# Nanobody mutations against a DUF2795 domain-containing protein

The target, a DUF2795 domain-containing protein from Micromonosporaceae, posed a problem of mixed chemistry. Across its helices and loops, nonpolar side chains lay among acidic ones, which are costly to bury without a polar partner. All structures and binding effects described here were computed, and none has been tested experimentally.

Target sequence: MTDPAVRQDLDDLLDDIYHGQERISQAEIQRRAVAAELPAELLTRISALPEGEYAMDEAADLLGGSGV

Starting nanobody: EVQLVESGGGQVETGGSLRLSCQASGSPVDLNMAAWFRQRPGKEREFVATIKLGIGQTTYGSSVKGRFTISRDNAKSTVYLQMNSLKPEDTAVYYCYAWKPDSDSWGQGTQVTVSS

Here is the predicted structure of the unmutated complex.
């Protein structure tokens, strides 16, 4: 289960980077997450995503990892 | 290490259906996740669907939700993509991807062509 504060940071990042764009690459998500100083656990999850483009809801589901 | 082989691609008319298979071999026992990606002509590779192999939880790309279904048969070490209501924009090479904590693998791809 992702920490609520960490989850909020993820949601804020995704809302920011997908403004005006439908799909963003893993590399760009990672670059923006590092620049926004997201927690290490999120940076690790982002780095594990296969290289490819993701829509916002796809990234939120994959990185949010509710898993319950 | 895990080797992945896709099959089931081919040519189909708009509105048709295809079922892709991804067979895992080598050391598939501890795979956590499998996914399908596709690369459309002139485009970057994009996410299509994923499944958590242990619990069966799925996530779909917004452009395929409601039309495609990912599933697994753990006994056969196989992951499937059922593609219904196919459109010309679904034409792409489809790649299977799978990973476990210390390694990952891509298949070589299978061509899907949807004619109008």

Residues were numbered sequentially along each chain, without an antibody numbering scheme. All mutations were in the binder, and each step was built on and compared with the reference, the best design up to that point.

Step 1. T50M/K52Q altered CDR2 of the starting design, which had no reliable modeled pose and thus no assignable contacts. With these mutations, the binder was predicted to grip the target far better, and it became the reference. Met50 lay against target Leu62, and Gln52 hydrogen-bonded to the backbone of target Gly67. The longer, nonpolar methionine plausibly supplied a hydrophobic anchor, although either mutation could have driven the gain.

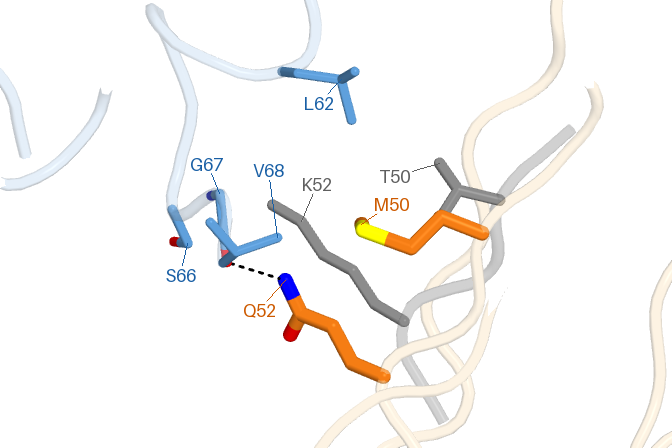
T50M/K52Q is shown with target Leu62, Ser66, Gly67 and Val68, with old side chains in gray, new ones in orange and target residues in blue. The close-ups each come from a single predicted structure, whose polar contacts are dashed; the text goes by what most predictions agree on, which may be fewer bonds.

Step 2. M33F/W99R replaced CDR1 Met33, which rested on target Pro50, and CDR3 Trp99, which had no stable contact. This variant bound better in the prediction and was carried forward. Phe33 met both target Pro50 and Val68, while Arg99 hydrogen-bonded to the backbone of target Ala48. Aromatic faces pair well with proline rings, which may have helped, but the two contributions were not separated.

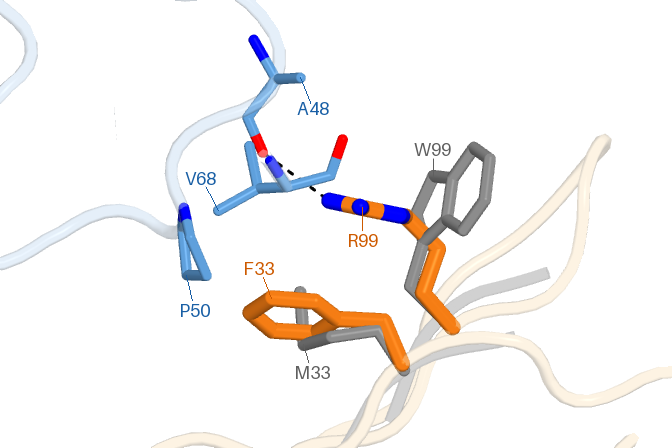
M33F/W99R is shown with target Ala48, Pro50 and Val68.

Step 3. P28L/T58I changed a CDR1 and a CDR2 residue, neither in steady contact with the target. Predicted affinity increased, and both mutations entered the reference. Neither new side chain engaged the target, but binder Met50 now reached target Val68. An indirect shift in the loops or the pose was possible, since contacts at the mutated sites did not explain the gain.

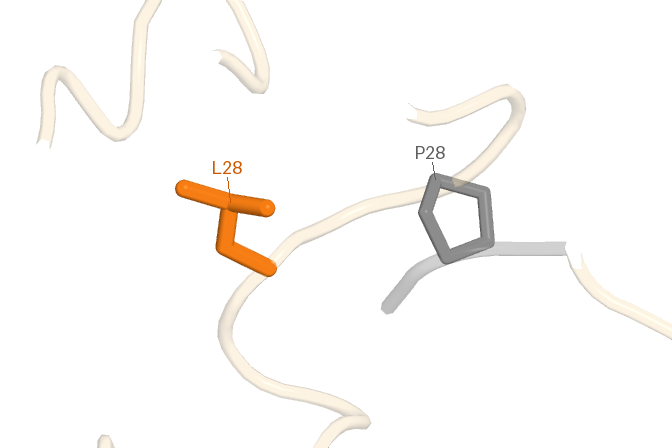
P28L is shown with the old binder superimposed on the new pose and no target residue near enough to draw.

Step 4. Q57R/Y97R replaced CDR2 Gln57, hydrogen-bonded to target Ser66, and CDR3 Tyr97, which lay against target Pro50. The variant was expected to bind far more weakly than the reference and was discarded. Arg57 only grazed target Asp61, Gly65 and Ser66, and Arg97 found no stable partner. Binder Gln52 lost its bond to target Gly67, and binder Trp106 left target Pro50. The added positive charge apparently could not replace these interactions, even on an acidic target.

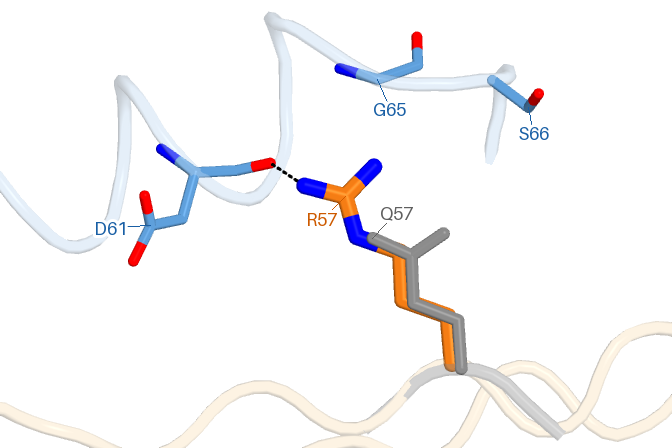
Q57R is shown with target Asp61, Gly65 and Ser66.

Step 5. Y97L/K100E exchanged the same tyrosine on target Pro50, along with CDR3 Lys100, which had no lasting contact. With this pair, the modeled grip improved, and the variant became the reference. Leu97 maintained the Pro50 contact, while Glu100 remained unengaged. The gain came although binder Gln52 lost its bond to target Gly67 and binder Trp106 again left Pro50, so neither interaction appeared essential. Leucine may have fitted the proline better, but the contacts did not establish why the pair helped.

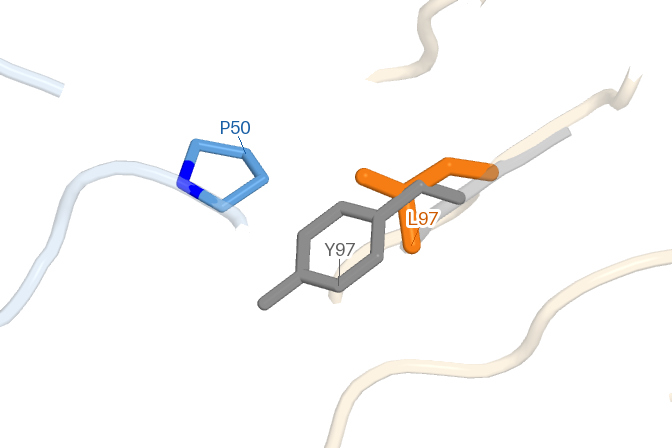
Y97L is shown with target Pro50.

Step 6. F33L/M50Y replaced Phe33, on target Pro50, and Met50, which spanned target Pro50, Leu62 and Val68. This variant bound far worse in the model and was not kept. Leu33 lost steady contact, and Tyr50 retained only Leu62. Binder Gln52 recovered its bond to target Gly67, which evidently did not offset the reduced coverage of the nonpolar patch.

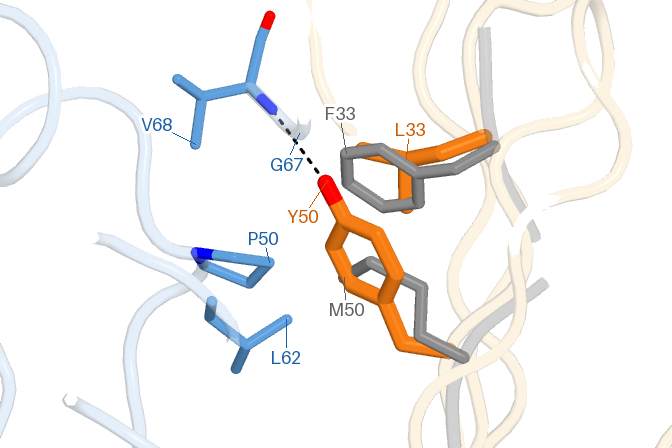
M50Y/F33L is shown with target Pro50, Leu62, Gly67 and Val68.

Step 7. T59S/R99Q altered CDR2 Thr59, which leaned on target Leu62, and Arg99, bonded to the backbone of target Ala48. Computed affinity fell sharply, and the reference stood. Ser59 hydrogen-bonded to target Asp61 in place of the Leu62 contact, Gln99 preserved the Ala48 bond, and binder Trp106 returned to target Pro50. Loss of the threonine methyl group, the arginine charge or both may have been responsible.

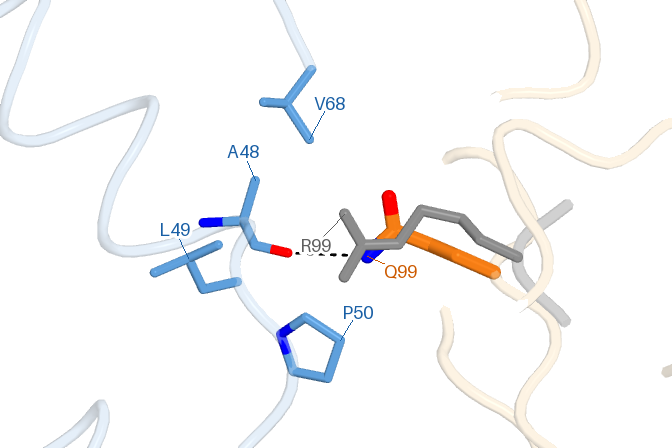
R99Q is shown with target Ala48, Leu49, Pro50 and Val68.

Step 8. F33V/R99P replaced the ring on target Pro50 and the arginine bonded to target Ala48. Much weaker binding was expected, and the pair was dropped. Val33 made no steady contact, and Pro99, which has no hydrogen-bond donor, settled against Pro50 instead. Target Val68 lost binder Met50 but gained binder Gln52, and binder Gln57 bonded to target Ser66. These new contacts seemed poor substitutes for those removed.

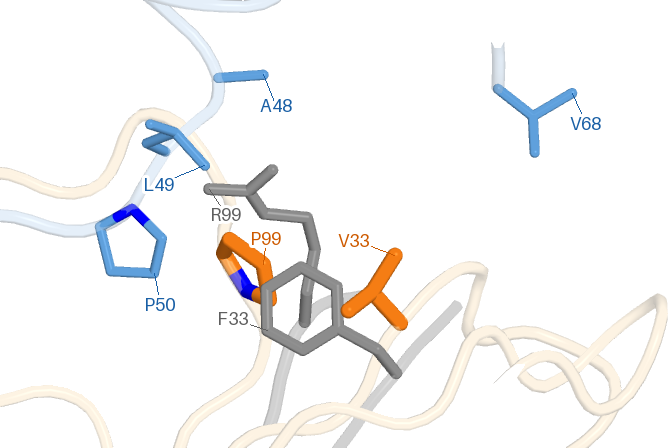
R99P/F33V is shown with target Ala48, Leu49, Pro50 and Val68.

Step 9. F33V/T59S shortened the side chains resting on target Pro50 and Leu62, respectively. With both mutations, the predicted grip was far worse, and neither was retained. Val33 again fell short of the target, Ser59 again bonded to target Asp61, and binder Met50 lost target Val68. Because Arg99 was intact here, thinner nonpolar packing probably sufficed to cause a large loss.

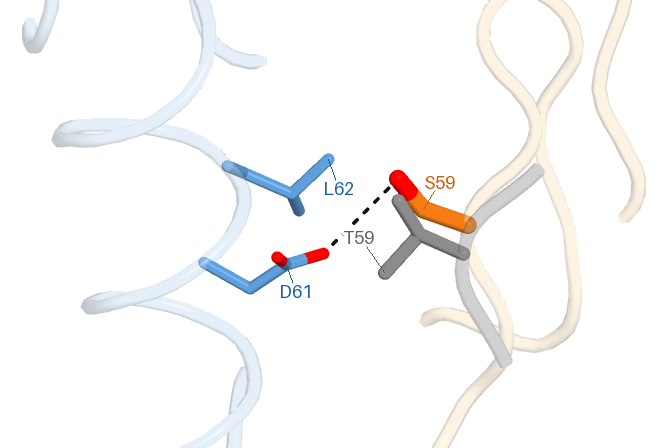
T59S is shown with target Asp61 and Leu62.

Step 10. Q52D/R99Q changed Gln52, by now only brushing target Gly67 and Val68, and Arg99, bonded to target Ala48. The variant was modeled to bind far worse and was set aside. Asp52 had no stable contact, and Gln99 kept the Ala48 bond. Binder Trp106 gained target Pro50, while binder Met50 lost target Val68. Both mutations made the binder more negative, which may have been unfavorable at this part of the acidic target.

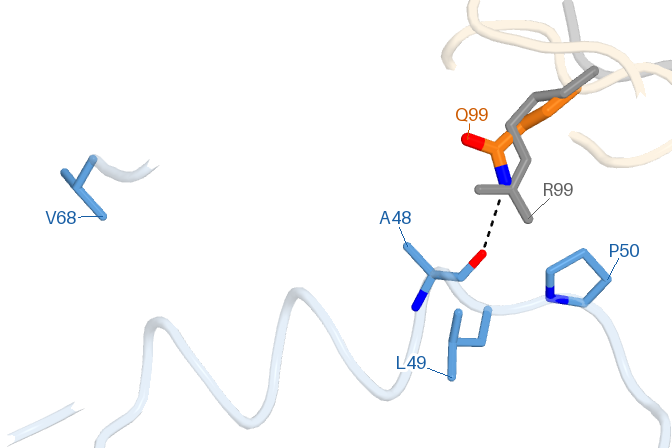
R99Q is shown with target Ala48, Leu49, Pro50 and Val68.

Step 11. F33Y/L97P mutated two residues that both contacted target Pro50. Predicted affinity decreased steeply, leaving the reference unchanged. Tyr33 stayed on the proline, but Pro97 disengaged, binder Met50 lost target Val68, and binder Arg99 lost its bond to target Ala48. Proline may have distorted the base of CDR3, although a penalty from the tyrosine hydroxyl could not be excluded.

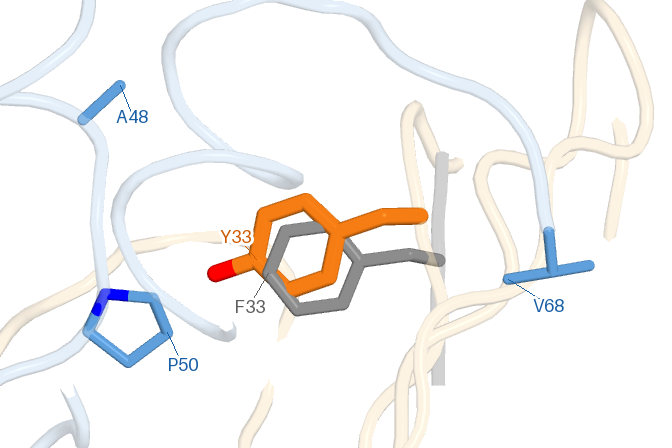
F33Y is shown with target Ala48, Pro50 and Val68.

Step 12. L97N/R99S replaced Leu97, on target Pro50, and Arg99, bonded to target Ala48. The variant was expected to bind more weakly than the reference and was not adopted. Asn97 still met Pro50, joined by binder Trp106, whereas Ser99 had no steady partner. Serine was probably too short to reach Ala48, and a polar amide may have suited the proline less well than leucine.

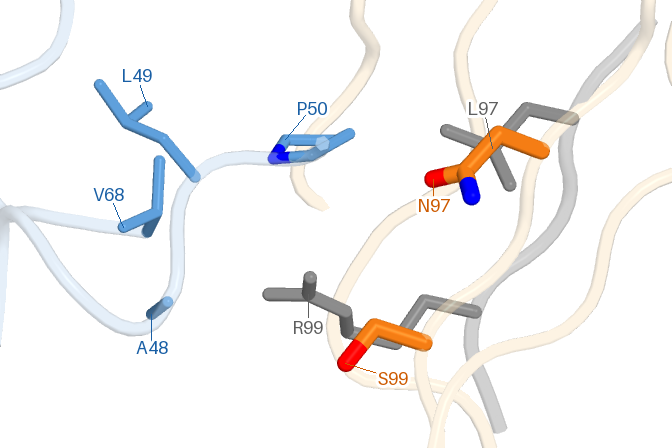
R99S/L97N is shown with target Ala48, Leu49, Pro50 and Val68.

Step 13. F33L/M50F replaced Phe33, on target Pro50, and Met50, on target Pro50, Leu62 and Val68. With this pair, the computed grip was worse, and the reference stood. Leu33 only skimmed Pro50, Phe50 held Leu62 and Val68 without Pro50, and binder Gln52 regained its bond to target Gly67. The loss was smaller than in step 6, which differed only by the Tyr50 hydroxyl, suggesting that this group was poorly accommodated.

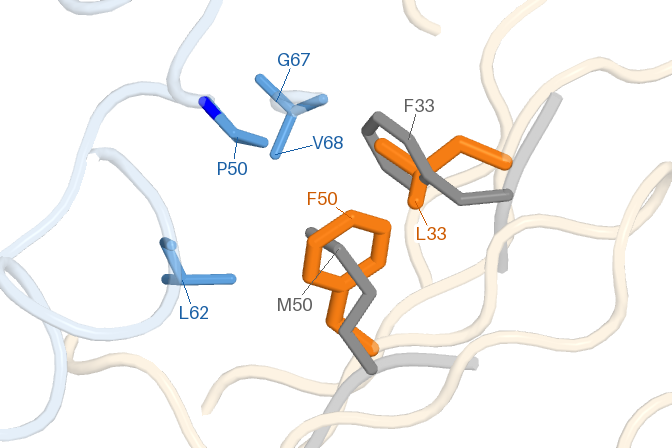
M50F/F33L is shown with target Pro50, Leu62, Gly67 and Val68.

Step 14. F33L/M50W changed the same two residues over target Pro50, Leu62 and Val68. This variant bound worse in the prediction and was discarded. Trp50 preserved the methionine's contacts and added target Leu49, but Leu33 made only marginal contact with Pro50. Broader coverage at position 50 may have failed to compensate for the missing ring at 33, though tryptophan was never tested alone.

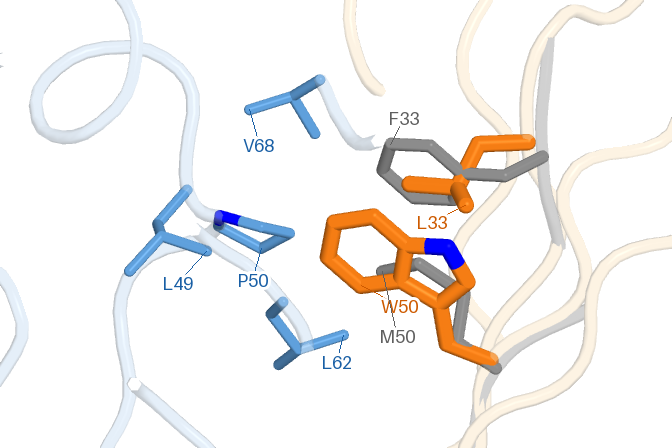
M50W/F33L is shown with target Leu49, Pro50, Leu62 and Val68.

Step 15. M50T/L97W restored the original threonine in place of the patch-spanning Met50 and enlarged Leu97, on target Pro50. Modeled affinity dropped greatly, and the pair was rejected. Thr50 scarcely reached target Leu62 and Val68. Trp97 and binder Trp106 lay against Pro50, and binder Arg99 against target Ala48, but binder Phe33 lost Pro50. Threonine was probably too short, and the added bulk may have displaced the phenylalanine.

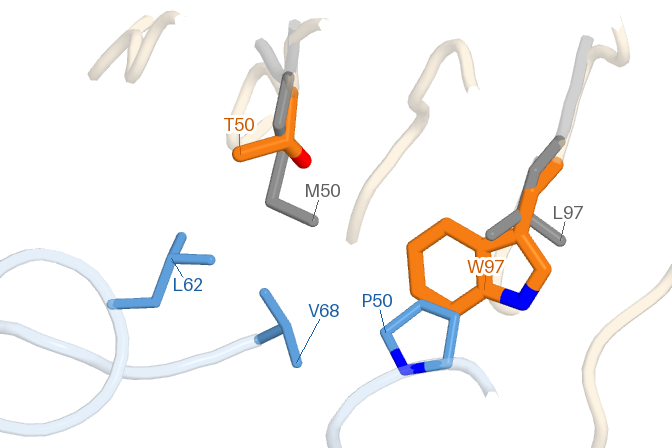
M50T/L97W is shown with target Pro50, Leu62 and Val68.

Step 16. L97I/R99V placed beta-branched residues at the positions contacting target Pro50 and Ala48, respectively. Far weaker binding than the reference was expected, and neither mutation was kept. Ile97 remained on Pro50, Val99 merely brushed it and made no Ala48 bond, and binder Met50 lost target Val68. The missing bond alone was an unlikely explanation, since step 12 lost it at less cost; branching may also have altered CDR3.

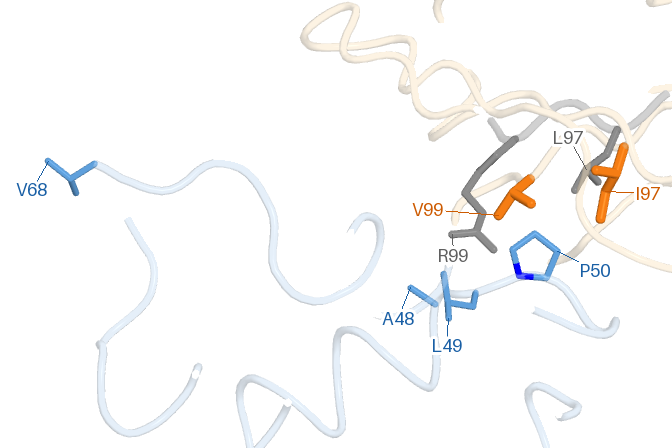
R99V/L97I is shown with target Ala48, Leu49, Pro50 and Val68.

Step 17. T59R/L97D introduced charges where Thr59 met target Leu62 and Leu97 met target Pro50. With these mutations, the binder was predicted to grip far worse, and the reference was retained. Arg59 lay against target Asp61 without forming a salt bridge, and Asp97 hardly contacted Pro50. Two nonpolar contacts had apparently been given up for little electrostatic return.

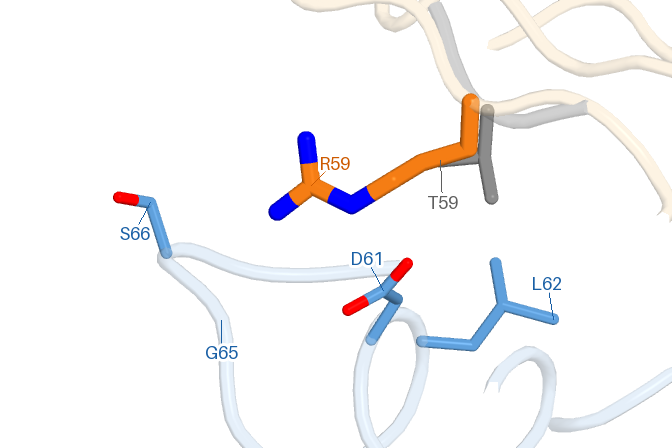
T59R is shown with target Asp61, Leu62, Gly65 and Ser66.

The best design overall came from step 5 and carried P28L/M33F/T50M/K52Q/T58I/Y97L/W99R/K100E. It had a confidently modeled interface and was predicted to bind far better than the start.

Final nanobody: EVQLVESGGGQVETGGSLRLSCQASGSLVDLNFAAWFRQRPGKEREFVAMIQLGIGQITYGSSVKGRFTISRDNAKSTVYLQMNSLKPEDTAVYYCLAREPDSDSWGQGTQVTVSS

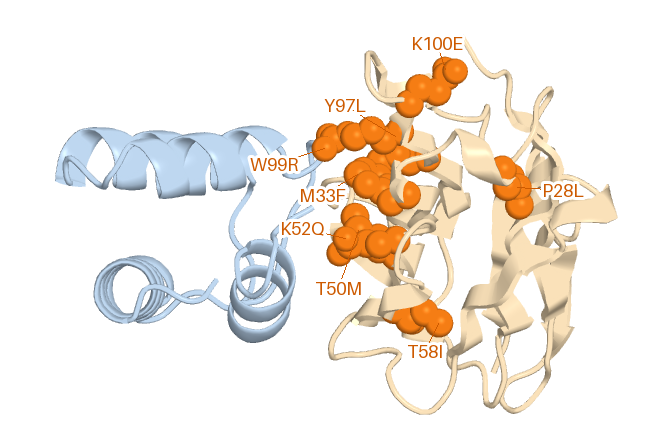
The whole final complex is shown with the target in pale blue, the binder in pale orange and side chains differing from the start as orange spheres.

The unmutated framework supplied much of this interface. Binder Phe37 contacted target Pro50 and Tyr54, and binder Phe47 lay against target Tyr54, Glu58 and Leu62. Binder Arg45 and Phe47 formed backbone-to-backbone hydrogen bonds with target Glu53, which binder Glu44 also touched. Binder Glu46 made a salt bridge with target Arg23, and binder Ser62 hydrogen-bonded to target Asp57 and Glu58.

Alongside these framework contacts, the predictions favored nonpolar coverage of target Pro50, Leu62 and Val68. On the binder, this meant a phenylalanine ring at 33, a long, flexible methionine at 50, a methyl-bearing threonine at 59 and leucine at 97, with arginine at 99 reaching the target Ala48 backbone. Because mutations came in pairs, these individual preferences remained inferences. The predictions disfavored pairs that shortened residues 33, 50 or 59, put tyrosine at 50, placed charge or proline at 97, or removed Arg99. Added arginines at 57 or 59 and extra hydrogen bonds at the rim did not rescue designs that lost nonpolar contact.